# Minibinder interface with an archaeal SprT-like domain-containing protein

The target is a SprT-like domain-containing protein from Archaea.

Target sequence: MKMTTKIDIENIKSKVIDLTKVDSIKILTKKIRAIAYYDWEKDLIVINEDIFKNVSEDCLTYIIVHEVIHKLTNTKGHGAKFLNKLLSIYSMDEITKYETEIYSAIQKSNLRTKLL

Starting binder: MELLKFFYEILKGLDSDSQKVFFVRFKLAFYRFIAENEDKFSEEELKYLEDLLDSFADVYFEVLDEQEKNQ

A model of the two together, with the target as the first chain:
Amino acid sequence: MKMTTKIDIENIKSKVIDLTKVDSIKILTKKIRAIAYYDWEKDLIVINEDIFKNVSEDCLTYIIVHEVIHKLTNTKGHGAKFLNKLLSIYSMDEITKYETEIYSAIQKSNLRTKLL
Amino acid sequence: MELLKFFYEILKGLDSDSQKVFFVRFKLAFYRFIAENEDKFSEEELKYLEDLLDSFADVYFEVLDEQEKNQ
């Protein structure tokens, strides 16, 4: 059975694999206070379910790539190793576009109240 | 503390769409600053800078929350 509300997660996984060259990706959506994070113990990308529902597939691809880069560079912060890897995949204009879409979704979903 | 208050006042002077664009560009400029100057900071200082950006984000969310309550 095809789920009509599904954002075609397999297409997104395929794009992330192509962009980052990782072998596989595990994704979970749930209510969290952050936009997303990488769970080092479970090797799992956790995405805020309200963000997941309110951004485009290309923006979701960006969010997942962002977390995969933390894994690939073994970084928790956003220093040179992280940023150089991100810029090898996305231009600054693309990053700005997707980040703006993320914060638009935060505003529309009233996440700001729940994040405090 | 003075810097966070100044950031708050800047945001309060902007409409909602402008606040969003300003914060996104500020965040990305802040990451670029960290990346370009990483060799000039200790690991503890880099952690402090990441925490400082989180504090700016908290200010942004506070402004959004105040505007929602005033609606």

None of these binders has been made or tested, and all structures and binding effects are predictions.

## Binder helices 2 and 3

The starting binder is the first template, the best design so far, against which swaps are compared. The first design makes E62->Y on helix 3, where the glutamate has no steady target contact. Here the swap keeps predicted binding steady. The tyrosine finds no partner either, and the template is kept.

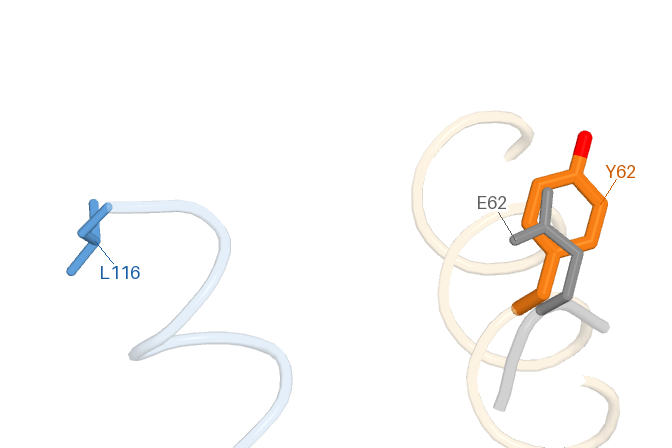
E62->Y near target L116, with the old side chain gray, the new one orange and target residues blue. Only one of the repeated predictions is pictured each time, with dashes for its possible hydrogen bonds; some don't hold up in repeat predictions, and the text doesn't count them.

A35->Y replaces a helix 2 alanine that rests against target A80 and L83. Predicted affinity is severely compromised. The binder no longer docks convincingly, probably because a ring cannot fit where a methyl group sits. A35 stays.

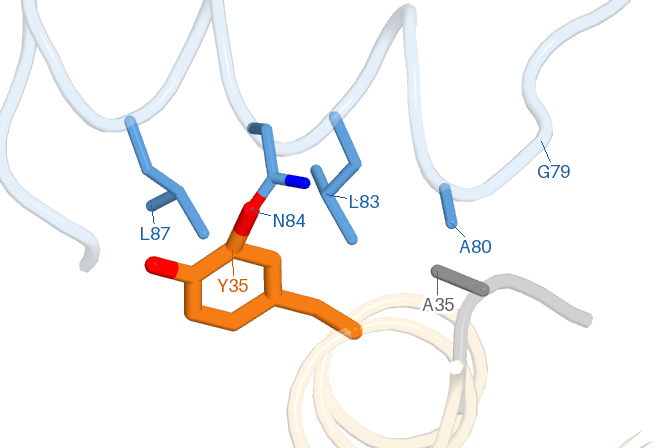
A35->Y with target G79, A80 and L83.

The next design combines Y60->R and D65->R. Binder Y60 lies against target Y103, while D65 only grazes target R112. The likely effect is that binding gets much weaker, and neither swap is kept. No reliable complex emerges. Losing the ring contact or bringing positive charge near R112 could be responsible, but the pair cannot be separated.

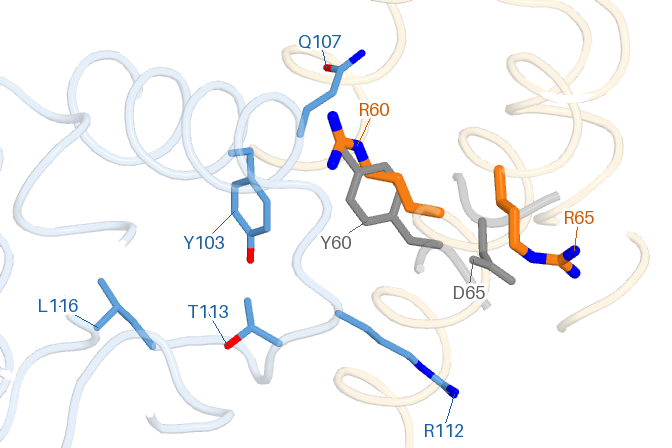
Y60->R and D65->R with target Y103 and R112.

V24->Y and Y31->L also come together. Binder V24 touches target E99 and Y103, and binder Y31 both leans on and hydrogen-bonds to target H78. The modelled interface is far worse than the template's, so both are dropped. With no dependable pose to inspect, crowding at position 24 and a lost hydrogen bond at 31 are both plausible causes.

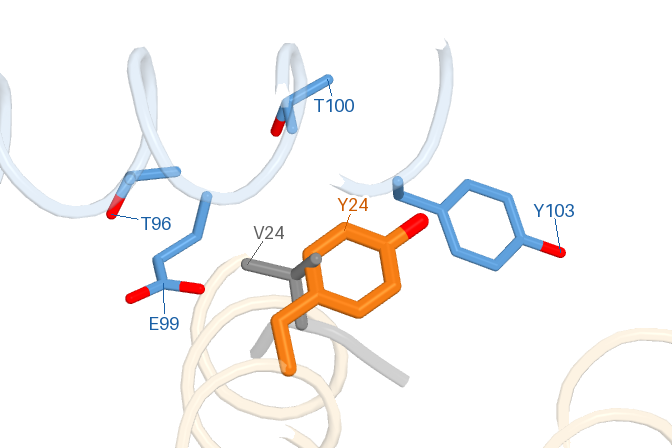
V24->Y with target T96, E99, T100 and Y103.

## The helix of target E99, Y103 and Q107

K20->R changes a lysine that lies along target T100, Y103, S104 and Q107 and hydrogen-bonds to S104. The swap seems not to matter for predicted binding. Arginine still touches Y103 and S104 and bonds to Q107 instead, so either long, basic side chain apparently serves. K20 remains.

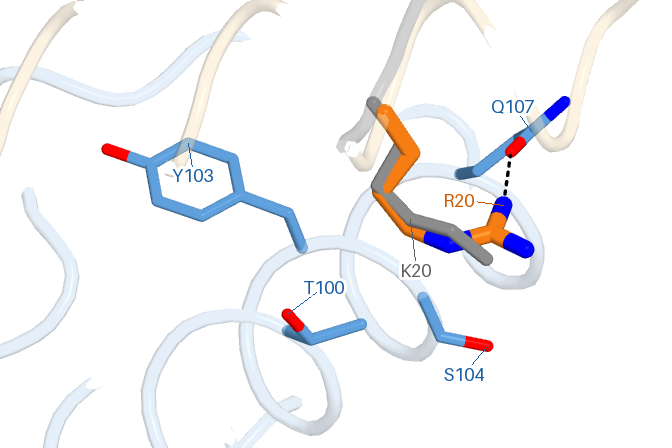
K20->R with target T100, Y103, S104 and Q107.

K27->V removes a lysine that forms a salt bridge with target E99 and a hydrogen bond with target Y103. Swapped into the template, it sharply impairs predicted binding and is discarded. The binder's placement becomes uncertain. Valine has neither the reach nor the charge to pair with E99, which suggests that this lysine is an anchor.

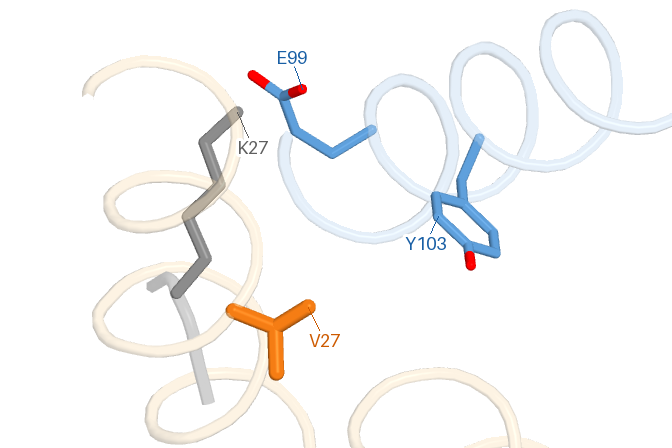
K27->V with target E99 and Y103.

L64->Q alters a leucine resting on target Q107. Here modelled binding holds steady, and the template keeps L64. The glutamine hydrogen-bonds to Q107, as does binder K20, so polar contact appears to be an even trade for nonpolar packing at this edge.

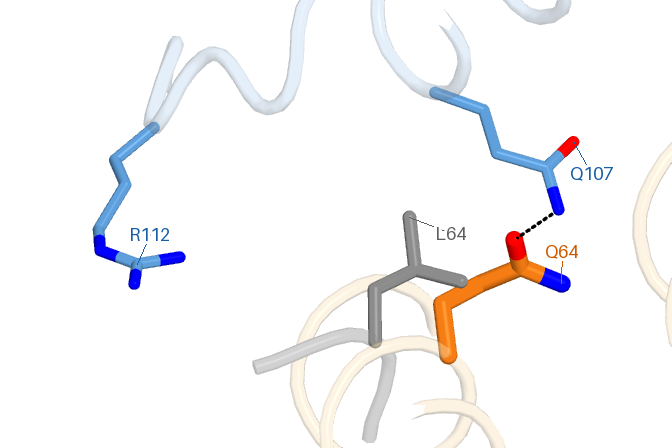
L64->Q with target Q107 and R112.

## Target H78, Y103 and the C-terminal loop

Y31->R replaces the tyrosine that packs against and hydrogen-bonds to target H78. Predicted affinity is improved, and this design becomes the template. Arginine keeps the packing and hydrogen-bonds to the backbone of L116, the target's last residue. Binder K27 now touches target L115, though it loses its bond to Y103, and binder E50 loses its bond to the H78 backbone. The gain probably comes from a long donor that can span H78 and the target's tail.

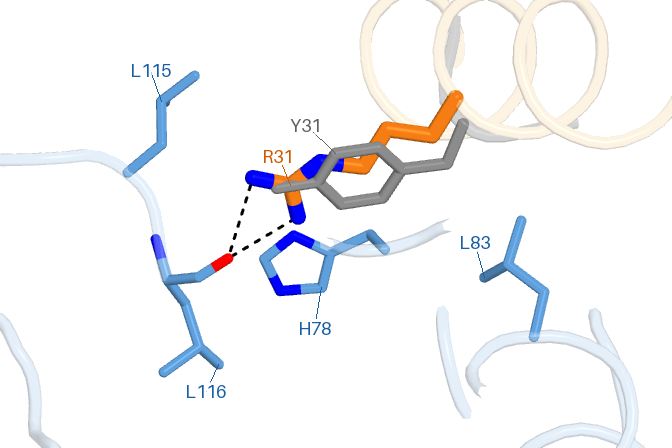
Y31->R with target H78, L83, L115 and L116.

Y60->F takes the hydroxyl off the ring that lies against target Y103. The likely effect is that binding gets stronger, and F60 joins R31 in the template. The ring still meets Y103. Elsewhere, binder R31 gains a hydrogen bond to H78, binder R25 forms a salt bridge with target D93, and binder K20 shifts its bond from S104 to Q107. The local contact does not explain the gain, though shedding a hydroxyl with no target partner may make the ring easier to bury.

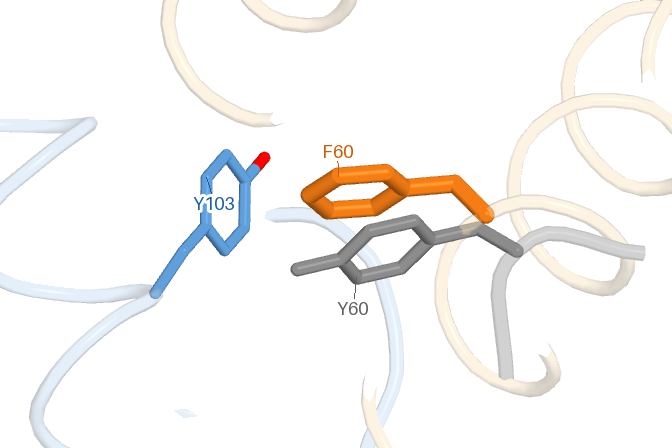
Y60->F with target Y103.

D65->F changes an aspartate that now just brushes target N110. The modelled interface is about equal to the template's. Phenylalanine covers target I106, N110 and R112, but extra contact at this rim evidently adds little, and D65 stays.

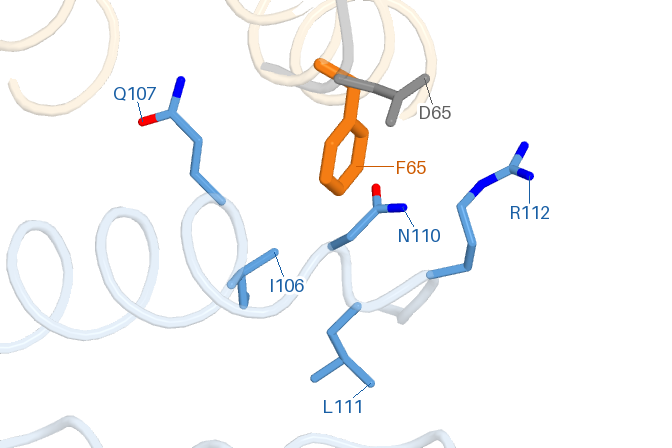
D65->F with target I106, N110 and R112.

## Around target T96 and Q107

D17->E lengthens a helix 2 residue with no lasting target contact. It seems to make no difference to predicted binding and is not kept. Glutamate only skims target T100, probably too lightly to count.

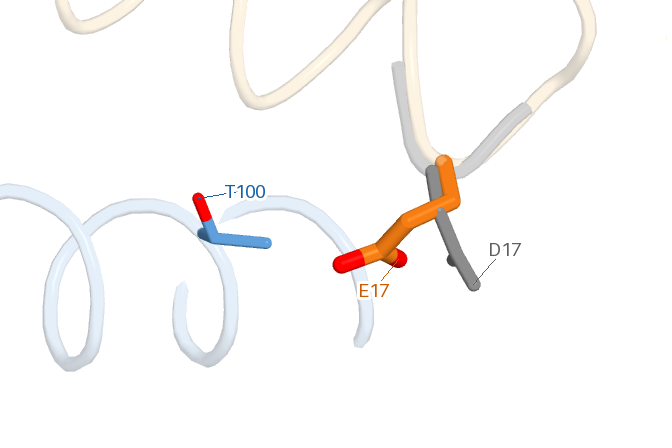
D17->E with target T100.

R25->K replaces the arginine paired with target D93. Swapped into the template, it does not appreciably alter predicted binding, so R25 remains for now. Lysine gives up the salt bridge and only grazes target T96, which suggests that this ion pair is dispensable.

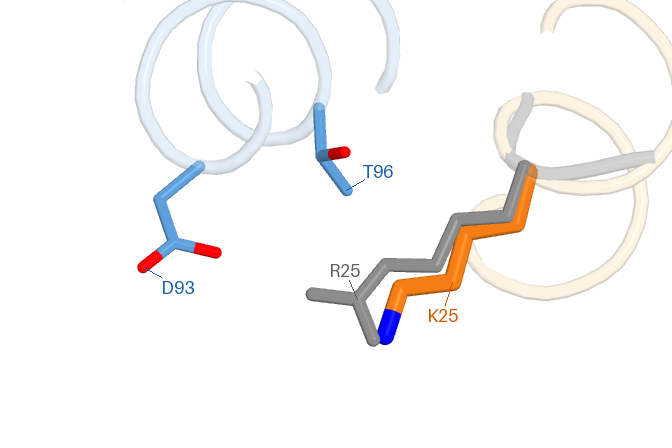
R25->K with target D93 and T96.

L64->F and E68->Q both act near target Q107, with which binder L64 shares a backbone hydrogen bond and against which binder E68 rests. Here the pair lowers predicted binding and is set aside. F64 spreads over target Y103, I106 and Q107, while Q68 touches Q107 and bonds to its backbone. These added contacts do not explain the loss, and neither swap can be singled out.

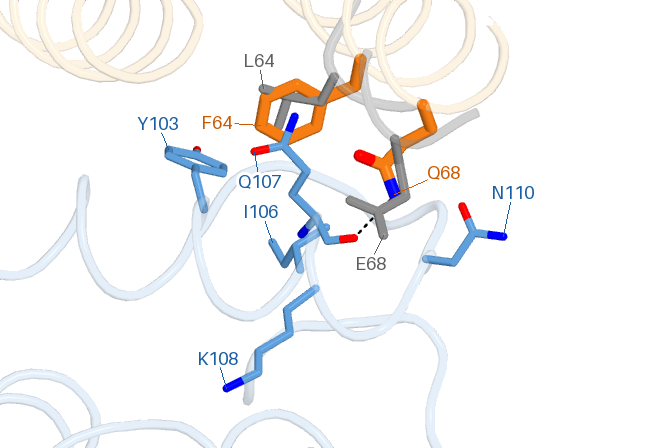
L64->F and E68->Q with target Y103, I106 and Q107.

V24->A comes together with R25->K. Binder V24 sits against target T96, E99 and Y103, and R25 pairs with D93. Predicted affinity is improved, and both swaps enter the template. A24 and K25 each rest on T96, while binder R32 gains contact with target M92 and binder F61 moves from Y103 to I106. Since R25->K alone is neutral, the alanine probably makes the difference, alone or with the lysine, perhaps by letting helix 2 settle more comfortably.

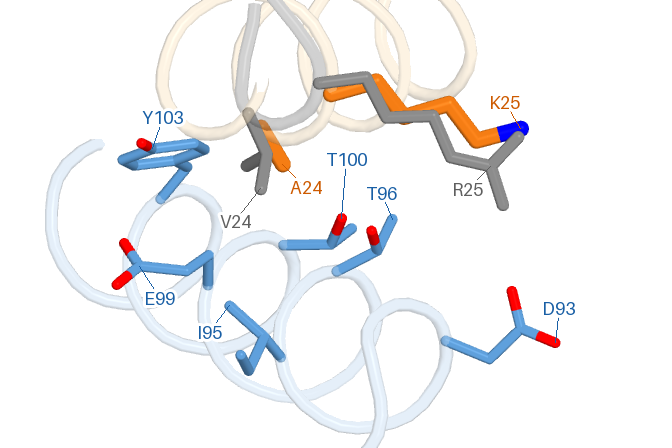
V24->A and R25->K with target D93, T96, E99 and Y103.

## The periphery and the H78 loop

E68->A trims a glutamate that now only brushes target Q107 and N110. Binding is expected to get neither stronger nor weaker. Alanine makes the same faint contacts, so the charge seems unimportant, and the template is unchanged.

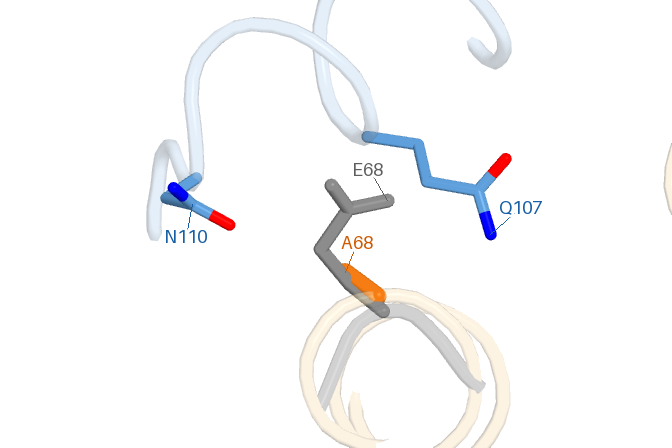
E68->A with target Q107 and N110.

E9->N falls on helix 1, where the glutamate has no steady contact with the target. The modelled interface is about as good as the template's. Asparagine is also out of reach, and E9 stays.

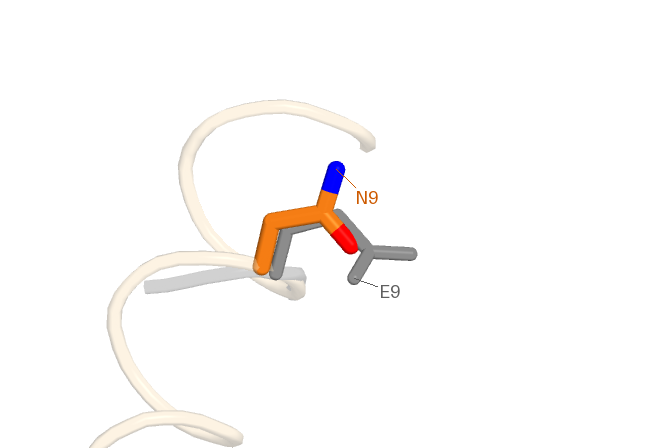
E9->N, with no target residue close enough to be drawn.

E62->Q and L64->E pair a position with no stable target contact and the leucine that shares a backbone hydrogen bond with target Q107. The pair seems not to matter for predicted binding and is not carried forward. Q62 remains unengaged and E64 only grazes Q107, consistent with a rim that tolerates polar side chains.

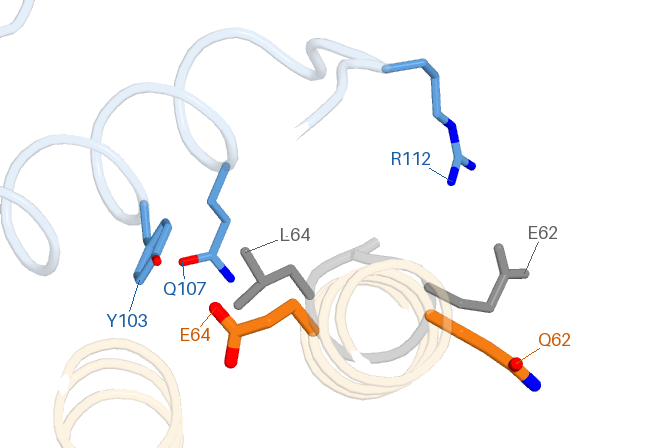
E62->Q and L64->E with target Y103, Q107 and R112.

R31->S shortens the arginine that packs against target H78 and hydrogen-bonds to both H78 and the L116 backbone. Swapped into the template, it impairs predicted binding, so R31 is retained. Serine just reaches target L83. Binder K27 takes over the bond to L116 but loses its salt bridge with E99. Serine is probably too short to link H78 and the tail.

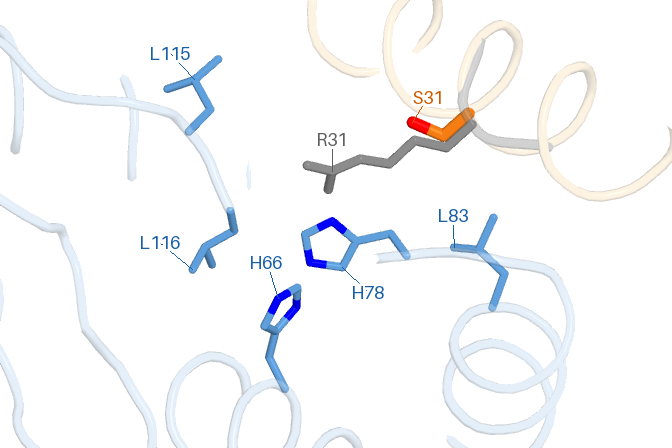
R31->S with target H78, L83 and L116.

## What the target wants

The best design overall carries V24->A, R25->K, Y31->R and Y60->F. It has a confidently modelled interface and is predicted to bind far better than the starting binder.

Final binder: MELLKFFYEILKGLDSDSQKVFFAKFKLAFRRFIAENEDKFSEEELKYLEDLLDSFADVFFEVLDEQEKNQ

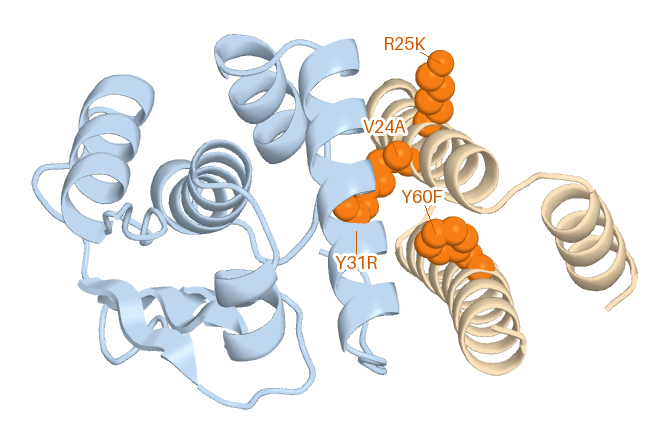
The final complex, with the target pale blue, the binder pale orange and the side chains that differ from the start as orange spheres.

On binder helix 2, the predictions favor long, basic side chains at three positions: K27 to pair with target E99, R31 to link target H78 and the L116 backbone, and lysine or arginine at 20 along target Y103, S104 and Q107. They favor alanine at 35, against target G79 and A80, and probably at 24, against target T96.

On helix 3, they favor phenylalanine over tyrosine at 60, facing target Y103. Binder F23, L53, A57 and F61 gather around target L115, and binder L28 covers target M92 and I95, though these nonpolar positions are never varied.

The predictions argue against a large ring at 35 and short side chains at 27 or 31. They also disfavor three pairs whose members cannot be blamed separately: Y24 with L31, R60 with R65, and F64 with Q68. Single swaps at binder positions 9, 17, 25, 62, 64, 65 and 68 change little, so added contact at the rim is not in itself expected to strengthen binding.